# Side-chain replacements in a minibinder against a GNAT family acetyltransferase

## The sequences and the site

The target, an acetyltransferase (GNAT) family protein from Marinilabiliaceae: MQDTEIEFIHCDFDDKEHQMAFFELLNEYMLHPMGCGEPFPEDKKDKLLEELGNHPSAFVLFVKQKEEFAGMATCFINYSTFKAAYFINIHDFVITKKHQNRGLGKALLNEITAIAKEEGCCKVNLEVRDDNNKAMALYSKTGFGECEPPMKFWELKL

The starting binder, 66 residues long: ERFRRRYRFDEDLLERRLERLEDGGANHFLFRIFLWMYRRSDGGSDYDYYRRRYRRILRRQRRRRR

Backbone model:
């Protein structure tokens, strides 16, 4: 058996296969205990496809293995005023249960980091739950850490 | 475990993103990320063509700001 091959591909939200893969991967995360325990609502799928697919600063990167969609990262390009430079925020990050523990998560994070470095970003950031030890271990191994000084992430629900 | 990496990028997607950039409603930085992946893809044979089109758009938009 030859070495494991992986393929990176940008999600095309006009491609039906990519639309299906996106929602399958999103639901993998949302149904997980670290998500919300429910799938993405059917009546909002068209809205998400339209708005995310046309978002001026968003991209979704898939990783495939053996012709299967193994994971994805939903990324937003943002700007740091302090650094006068762009950065990439990883909003969704999921590897399917079938493909976990094979190094694919690190490979996908490294690919996003490579993109960010090549294009002159000052950082890549993400948010991770304090009780998600598996994700924090992966992110730490990849080079992520807490911002300094630490900051709280506050919301006002509307 | 080490992975042999392949890249796939649909030329139709690149064309659509370039058109959005030309209309003024898209992020130039995002387009460069797409162009970077396209160059590395197996189907990226027209990279120089898309790079030149992008540069022309950039020149036109810089003139409009003056």
């Amino acid at each position: 058996m030859q070495d494991t091959e992986i393929e990176f591909i940008h999600c095309d939200f006009d491609d039906k296969e990519h639309q299906m893969a996106f929602f399958e991967l999103l639901n993998e995360y949302m149904l997980h205990p670290m998500g919300c325990g429910e799938p993405f609502p059917e009546d909002k799928k068209d809205k998400l496809l339209e708005e995310l697919g046309n978002h001026p600063s968003a991209f979704v990167l898939f990783v495939k293995q053996k012709e299967e969609f193994a994971g994805m990262a939903t990324c937003f390009i943002n700007y740091s005023t302090f650094k006068a430079a762009y950065f990439i925020n990883i909003h969704d990050f999921v590897i399917t249960k079938k493909h976990q523990n094979r190094g694919l998560g690190k490979a996908l994070l490294n690919e996003i980091t490579a993109i960010a470095k090549e294009e002159g970003c000052c950082k890549v950031n993400l948010e991770v739950r304090d009780d998600n030890n598996k994700a924090m271990a992966l992110y730490s191994k990849t080079g992520f850490g807490e911002c300094e000084p630490p900051m709280k992430f506050w919301e006002l629900k509307l | 475990e080490r992975f042999r990496r392949r890249y796939r990028f649909d030329e139709d997607l690149l064309e659509r993103r370039l058109e959005r950039l030309e209309d003024g409603g898209a992020n130039h930085f995002l387009f460069r990320i797409f162009l970077w992946m396209y160059r590395r893809s197996d189907g990226g044979s027209d990279y120089d063509y898309y790079r030149r089109r992008y540069r022309r758009i950039l020149r036109r938009q810089r003139r409009r700001r003056r």

In the starting model, binder residues 4 to 8 formed a strand that paired with the target's edge strand around Ile6 and Phe8. The binder's first helix faced the target's Asp12, Asp14, Gly53 and Asn54. Its second helix covered a largely hydrophobic surface formed by the target's Phe59, Ile77 and Ile115, bordered by Glu118 and Glu119.

All structures and outcomes described here were computed, and none was measured experimentally. Each round made one or more replacements in the best design so far and was judged against it.

## Round 1: threonine in place of Arg5, arginine in place of Asp23

The predicted effect of these replacements was stronger binding, and both were carried forward. Binder Arg5 had lain against the target's Ile6 and Phe8 and formed a salt bridge with Glu111, whereas threonine kept only the Phe8 contact. Position 23 made no lasting contact in either form. The contacts did not explain the gain, although threonine's preference for strands or an added positive charge facing an acidic target may have contributed.

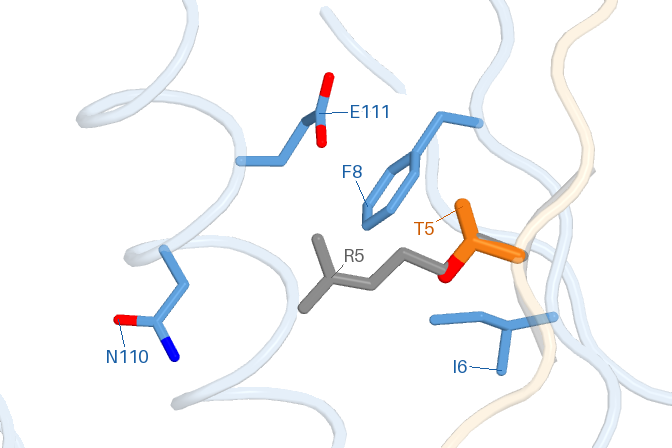
Threonine (orange) in place of binder Arg5 (gray), with target Ile6, Phe8, Asn110 and Glu111 in blue. In every panel, a dashed line is a polar contact in that particular model; the description keeps to bonds found in a majority of the models.

## Round 2: isoleucine in place of Phe3, tyrosine in place of Phe34

Predicted engagement of the target waned in this variant, which was discarded. Binder Phe3, just ahead of the strand, had nestled among the target's Thr4, Ile6, Gly103, Leu104 and Ala107, while the smaller isoleucine reached only Ile6. In the second helix, binder Tyr34 kept target His10 but lost Phe59. An underfilled pocket at position 3 was a plausible cause, though the replacements were not separated.

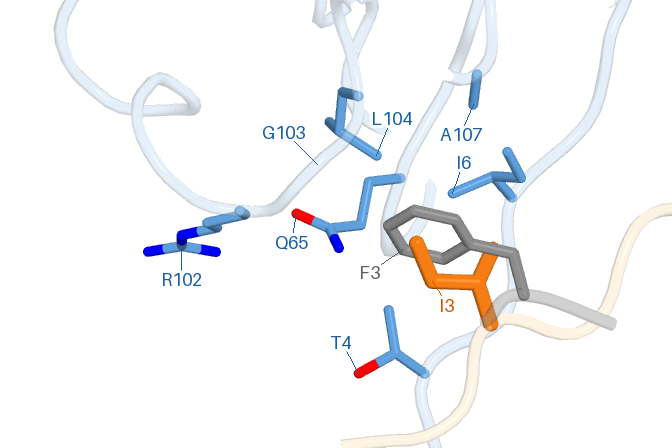
Isoleucine in place of binder Phe3, with target Thr4, Ile6, Gly103, Leu104 and Ala107.

## Round 3: tyrosine in place of Phe3, arginine in place of Thr5

With these replacements, the binder likely ranked below the best design so far. Binder Tyr3 hydrogen-bonded to the backbone of target Arg102 but lost Gly103 and Ala107, as though its hydroxyl had shifted the ring. Binder Arg5 regained the salt bridge to target Glu111. The added polar contacts were not enough, and either replacement could have been responsible.

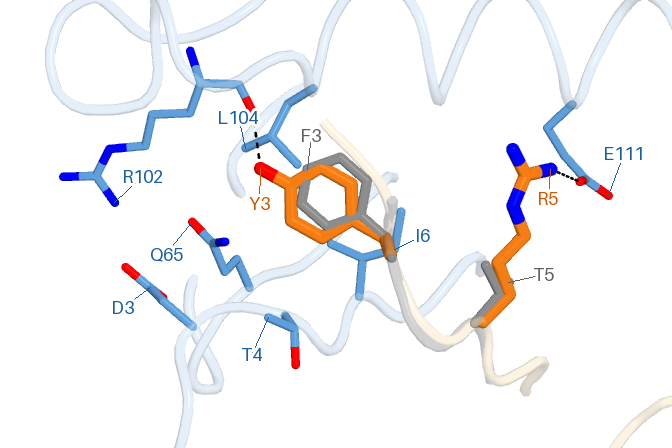
Tyrosine in place of binder Phe3 and arginine in place of Thr5, with target Thr4, Ile6, Arg102, Leu104 and Glu111.

## Round 4: isoleucine in place of Arg8

According to the prediction, isoleucine here made the binder no better or worse at holding the target, so arginine stayed. Both residues rested on the target's Glu7 and Ile9 and hydrogen-bonded through the backbone to Phe8. This strand position appeared to depend more on its main chain than on its charge.

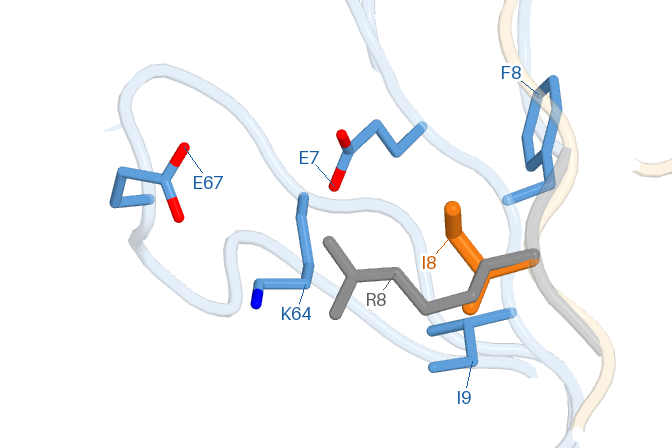
Isoleucine in place of binder Arg8, with target Glu7, Phe8 and Ile9.

## Round 5: isoleucine in place of Arg32, leucine in place of Ile33

The expected effect of this pair in the second helix was weaker binding, and it was set aside. Binder Arg32 had formed a salt bridge with target Glu119, which isoleucine hardly reached. Binder Leu33 preserved the contacts with target Ile77, Ile115 and Glu119, making the lost charge pair the more probable cause.

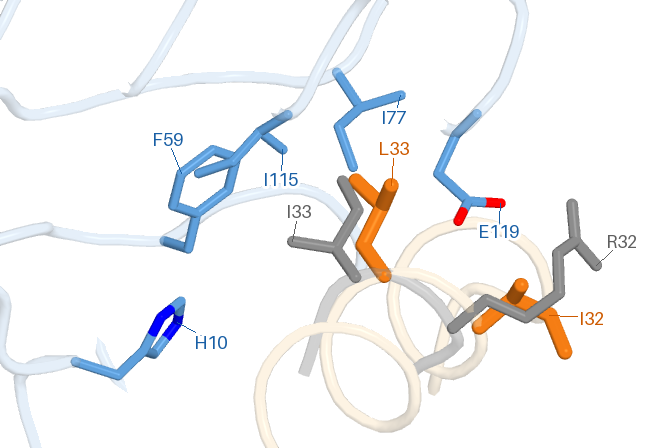
Leucine in place of binder Ile33 and isoleucine in place of Arg32, with target Ile77, Ile115 and Glu119.

## Round 6: phenylalanine in place of Met37

Engagement of the target intensified in the prediction, and this variant became the best design so far. Binder Met37, in the second helix, had touched the target's His10 and Leu61. Phenylalanine kept both and reached Phe8, while binder Arg8 gained a backbone hydrogen bond to target His10. The broad, rigid ring probably filled the space beside the edge strand better than flexible methionine had.

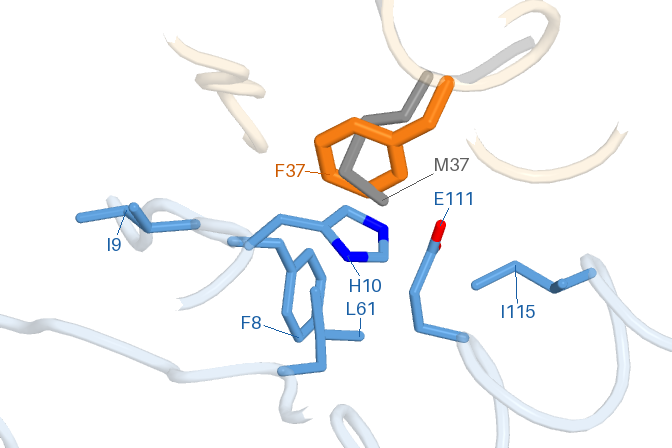
Phenylalanine in place of binder Met37, with target Phe8, His10 and Leu61.

## Round 7: lysine in place of Arg2, leucine in place of Arg20

With these replacements, the binder likely ranked alongside the best design so far, and neither was kept. Binder residue 2 only grazed target Thr4 in either form. In the first helix, binder Arg20 had hydrogen-bonded to the target backbone at Gly53, Asn54 and His55, whereas leucine merely leaned on Asn54. Binder Arg17 picked up the His55 bond, perhaps compensating.

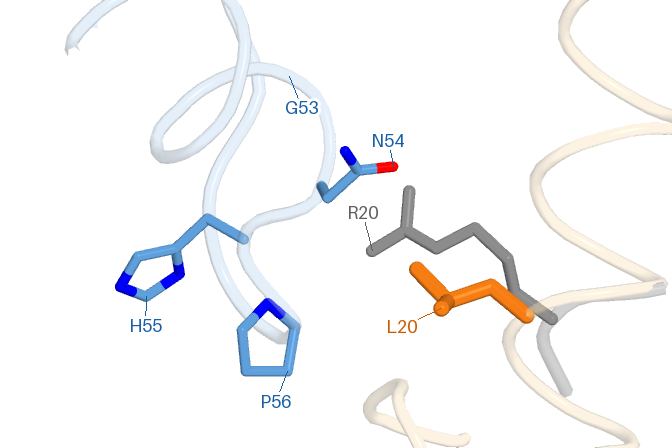
Leucine in place of binder Arg20, with target Gly53, Asn54, His55 and Pro56.

## Round 8: isoleucine in place of Gly25, leucine in place of Ile33

According to the prediction, this pair left the binder's hold on the target about the same, and it was not adopted. Binder Ile25, in the loop between the helices, scarcely met target Pro56, just as glycine had. Binder Leu33 lost target Ile77 but retained Ile115 and Glu119. Leucine thus seemed tolerable, which strengthened the suspicion that removing Arg32 had caused the decline in round 5.

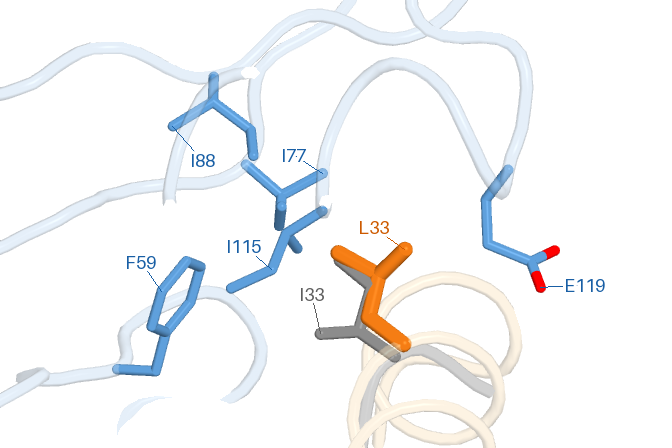
Leucine in place of binder Ile33, with target Ile77, Ile115 and Glu119.

## Round 9: methionine in place of Phe3, tyrosine in place of Phe29

The computed effect of these replacements was a loss of binding strength, so both phenylalanines remained. Binder Met3 reached only the target's Ile6 and Leu104, again leaving part of the pocket unused. At the start of the second helix, binder Tyr29 kept target Ile77, Tyr86 and Glu119 but lost Cys121. Both positions gave up contact, and their shares could not be distinguished.

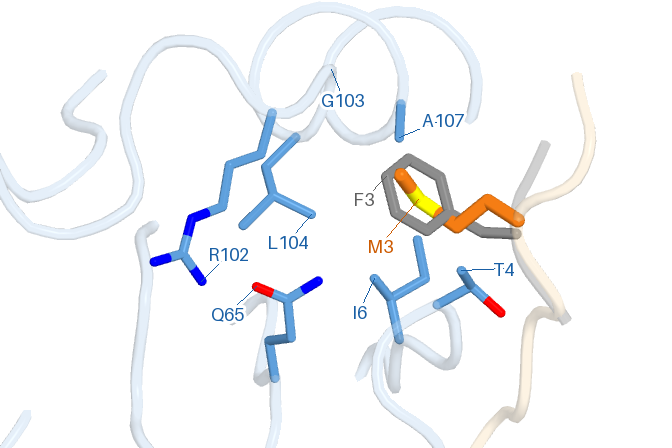
Methionine in place of binder Phe3, with target Thr4, Ile6, Gly103, Leu104 and Ala107.

## Round 10: glutamine in place of Arg20

Modelled engagement of the target persisted essentially unchanged, and arginine was retained. Of the backbone hydrogen bonds made by binder Arg20, the shorter glutamine kept only that to target Asn54, and binder Arg17 again took over His55. Together with round 7, this suggested that Arg20 was dispensable, at least with another arginine nearby.

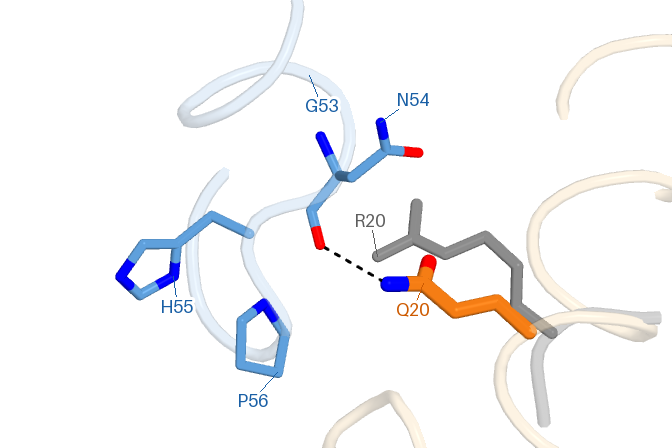
Glutamine in place of binder Arg20, with target Gly53, Asn54 and His55.

## Round 11: tyrosine in place of Ala26

With tyrosine in this loop position, the binder likely ranked level with the best design so far, which stayed as it was. Binder Ala26 had only brushed target Pro56, while the ring settled against it. Contacts elsewhere were both gained and lost, and covering the proline brought no evident net benefit.

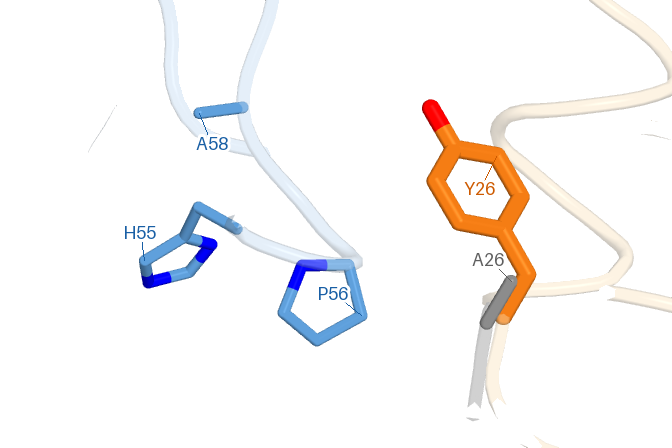
Tyrosine in place of binder Ala26, with target His55, Pro56 and Ala58.

## Round 12: lysine in place of Arg6, glutamine in place of Phe9

According to the prediction, these replacements made the binder worse at holding the target, and they were dropped. Binder Lys6 reproduced arginine's contacts, including the salt bridge to target Glu5 and the backbone pairing with Ile6 and Phe8. Just past the strand, binder Gln9 still touched target His10 and added a hydrogen bond to it. The contacts offered little explanation, though an aromatic ring had been removed.

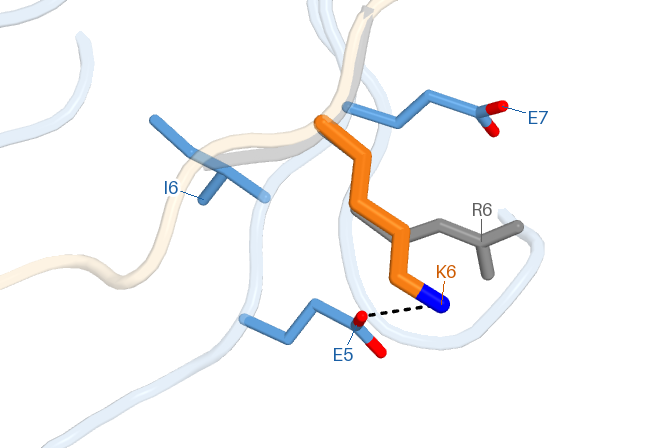
Lysine in place of binder Arg6, with target Glu5, Ile6 and Glu7.

## Round 13: glutamine in place of Phe9

The predicted effect of this replacement alone was weaker binding, and Phe9 was kept. The binder's ring had rested on target His10, which glutamine now hardly touched. Glutamine could therefore account for round 12 as well. Since that variant had declined even with a hydrogen bond, His10 seemed to prefer an aromatic face to a polar partner.

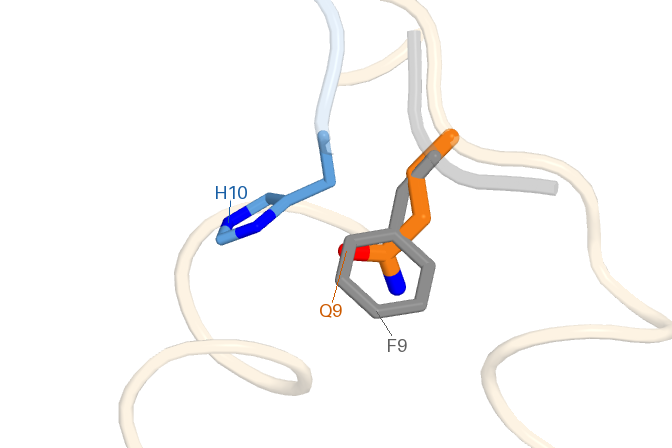
Glutamine in place of binder Phe9, with target His10.

## Round 14: leucine in place of Arg8, asparagine in place of Ile33

Predicted engagement of the target fell sharply, and the variant was discarded. No reliable bound arrangement emerged, so its contacts could not be read. Binder position 8 had accepted isoleucine earlier, which pointed toward position 33 without proving it. Asparagine there would have set a polar amide against the target's Ile77 and Ile115, and it also favors helices poorly.

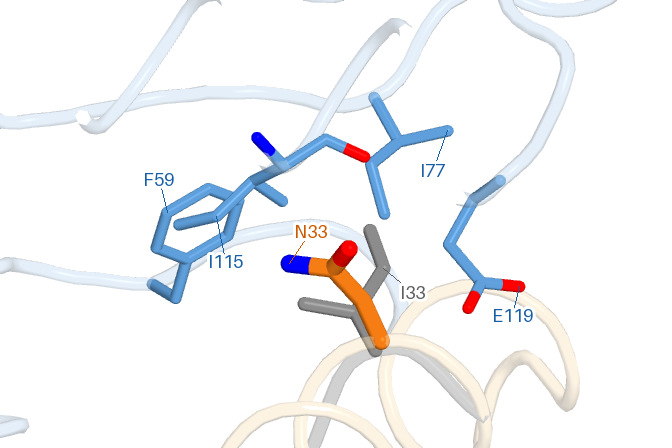
Asparagine in place of binder Ile33, laid onto the earlier design's pose, with target Phe59, Ile77, Ile115 and Glu119.

## Round 15: aspartate in place of Phe29, tyrosine in place of Leu30

With these replacements, the binder likely ranked far below the best design so far, and neither was kept. This variant also could not be placed on the target with confidence. Binder Phe29 had lain among the target's Ile77, Tyr86, Glu119 and Cys121, and binder Leu30 against Ser57, Phe59 and Ile77. Aspartate would have buried a negative charge near Glu119, while tyrosine may have been too bulky for leucine's space.

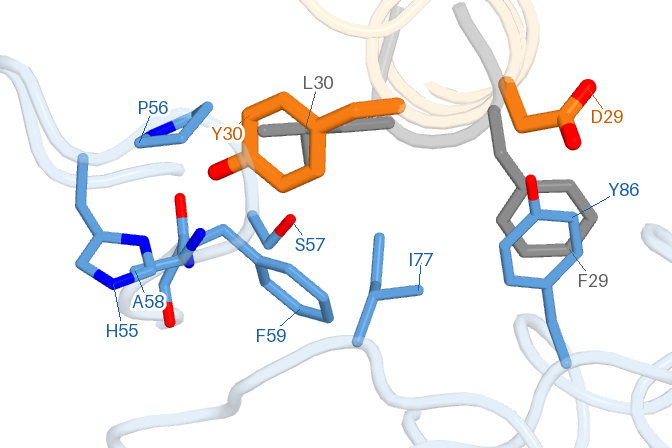
Tyrosine in place of binder Leu30 and aspartate in place of Phe29, laid onto the earlier design's pose, with target Ser57, Phe59, Ile77 and Tyr86.

## Round 16: leucine in place of Ala26, arginine in place of Trp36

According to the prediction, this pair made the binder much better at holding the target, and both replacements were carried forward. In the second helix, binder Trp36 had lain against the target's Ile115 and Glu118. Arginine instead ran along Glu118 and Glu119 and formed salt bridges with them. Binder Leu26 covered target Pro56. Because tyrosine had made that contact without benefit, charge pairing was the likelier source of the gain, although neither replacement was tested alone.

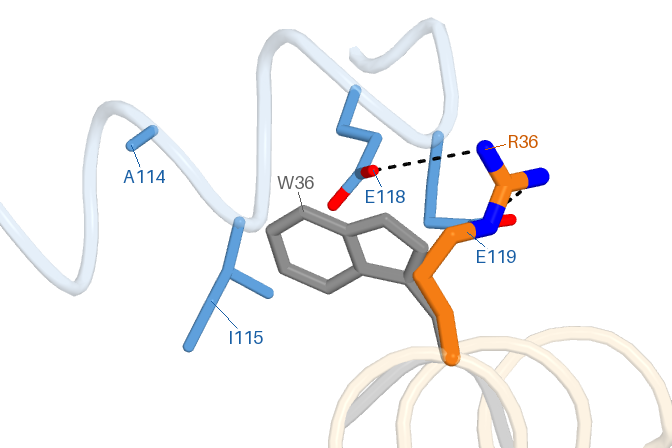
Arginine in place of binder Trp36, with target Ile115, Glu118 and Glu119.

## Round 17: alanine in place of Leu13, valine in place of Leu30

The expected effect of shortening these side chains was weaker binding, so both leucines stayed. In the first helix, binder Ala13 largely withdrew from target Asp12. Binder Val30 kept target Ser57 and Ile77 but no longer reached Ala58 or Phe59. Looser hydrophobic packing was a reasonable explanation, though either replacement may have contributed.

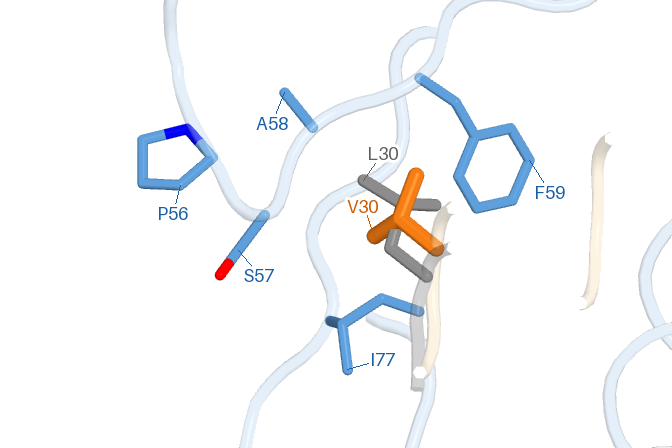
Valine in place of binder Leu30, with target Ser57, Ala58, Phe59 and Ile77.

## Round 18: histidine in place of Tyr7, leucine in place of Arg36

Computed engagement of the target waned, and this variant was set aside. In the strand, binder His7 kept the contact with target Phe8 and the hydrogen bond to Glu111, but no longer lay against that glutamate. Binder Leu36 still touched target Glu118 and Glu119 but could form no salt bridges. This fitted a need for positive charge at position 36, although histidine may have shared the cost.

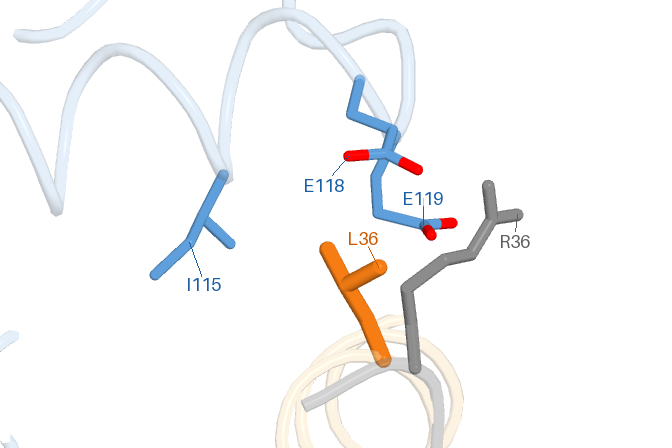
Leucine in place of binder Arg36, with target Ile115, Glu118 and Glu119.

## Round 19: methionine in place of Phe34

With methionine here, the binder likely ranked alongside the best design so far, and phenylalanine was retained. Binder Met34 kept target His10 and lost Phe59. Tyrosine had lost the same contact in round 2, so its apparent dispensability pointed further toward position 3 as the cause of that decline.

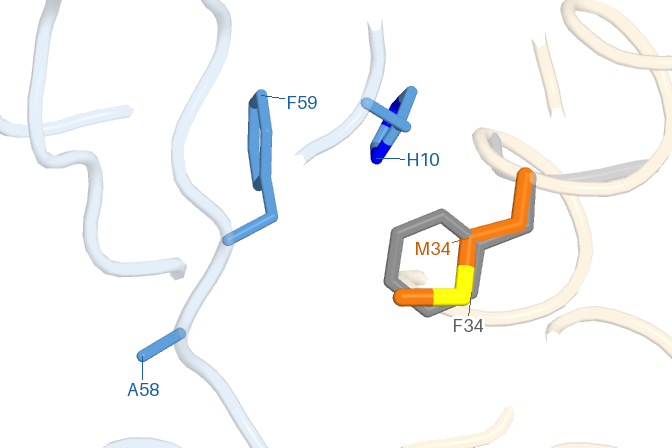
Methionine in place of binder Phe34, with target His10, Ala58 and Phe59.

## The final design

The best design overall came from round 16 and carried Thr5, Arg23, Leu26, Arg36 and Phe37. It was predicted to bind far better than the starting design, and its interface was modelled with confidence.

Its sequence: ERFRTRYRFDEDLLERRLERLERGGLNHFLFRIFLRFYRRSDGGSDYDYYRRRYRRILRRQRRRRR

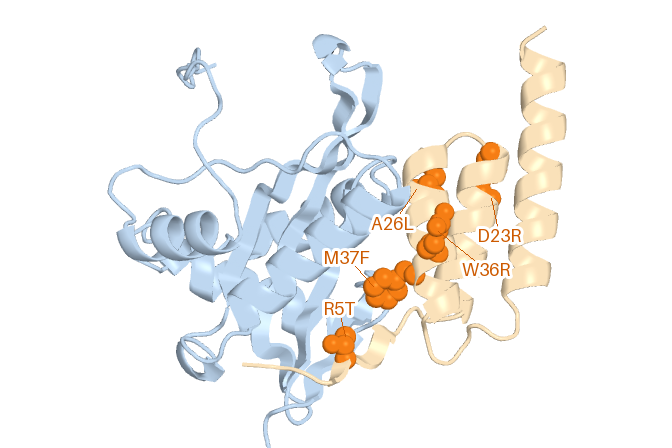
The final complex, with the target pale blue, the binder pale orange and the side chains that differ from the start shown as orange spheres.

## What the target wants from a binder

The predictions favored a binder strand paired with the target's edge strand and flanked by aromatic rings. These were binder Phe3 in the pocket by target Ile6 and Leu104, binder Phe9 on target His10, and binder Phe37 against target Phe8, His10 and Leu61. On the second helix, they favored phenylalanine at 29, leucine at 30 and isoleucine or leucine at 33, covering the target surface around Phe59, Ile77 and Ile115. Arginines at binder positions 32 and 36 suited the acidic rim of target Glu118 and Glu119. Only the preferences at 9 and 37 rested on single replacements, and the others were inferred from pairs.

Binder positions 8, 20 and 34 tolerated the single replacements tried, and an extra polar contact did not by itself promise an improvement. The predictions argued against replacing Phe3 or Phe9, shortening Leu30, or removing positive charge beside the target's glutamate rim. The largest predicted losses came from variants that put a polar or charged side chain at binder position 29 or 33, against the target's hydrophobic surface.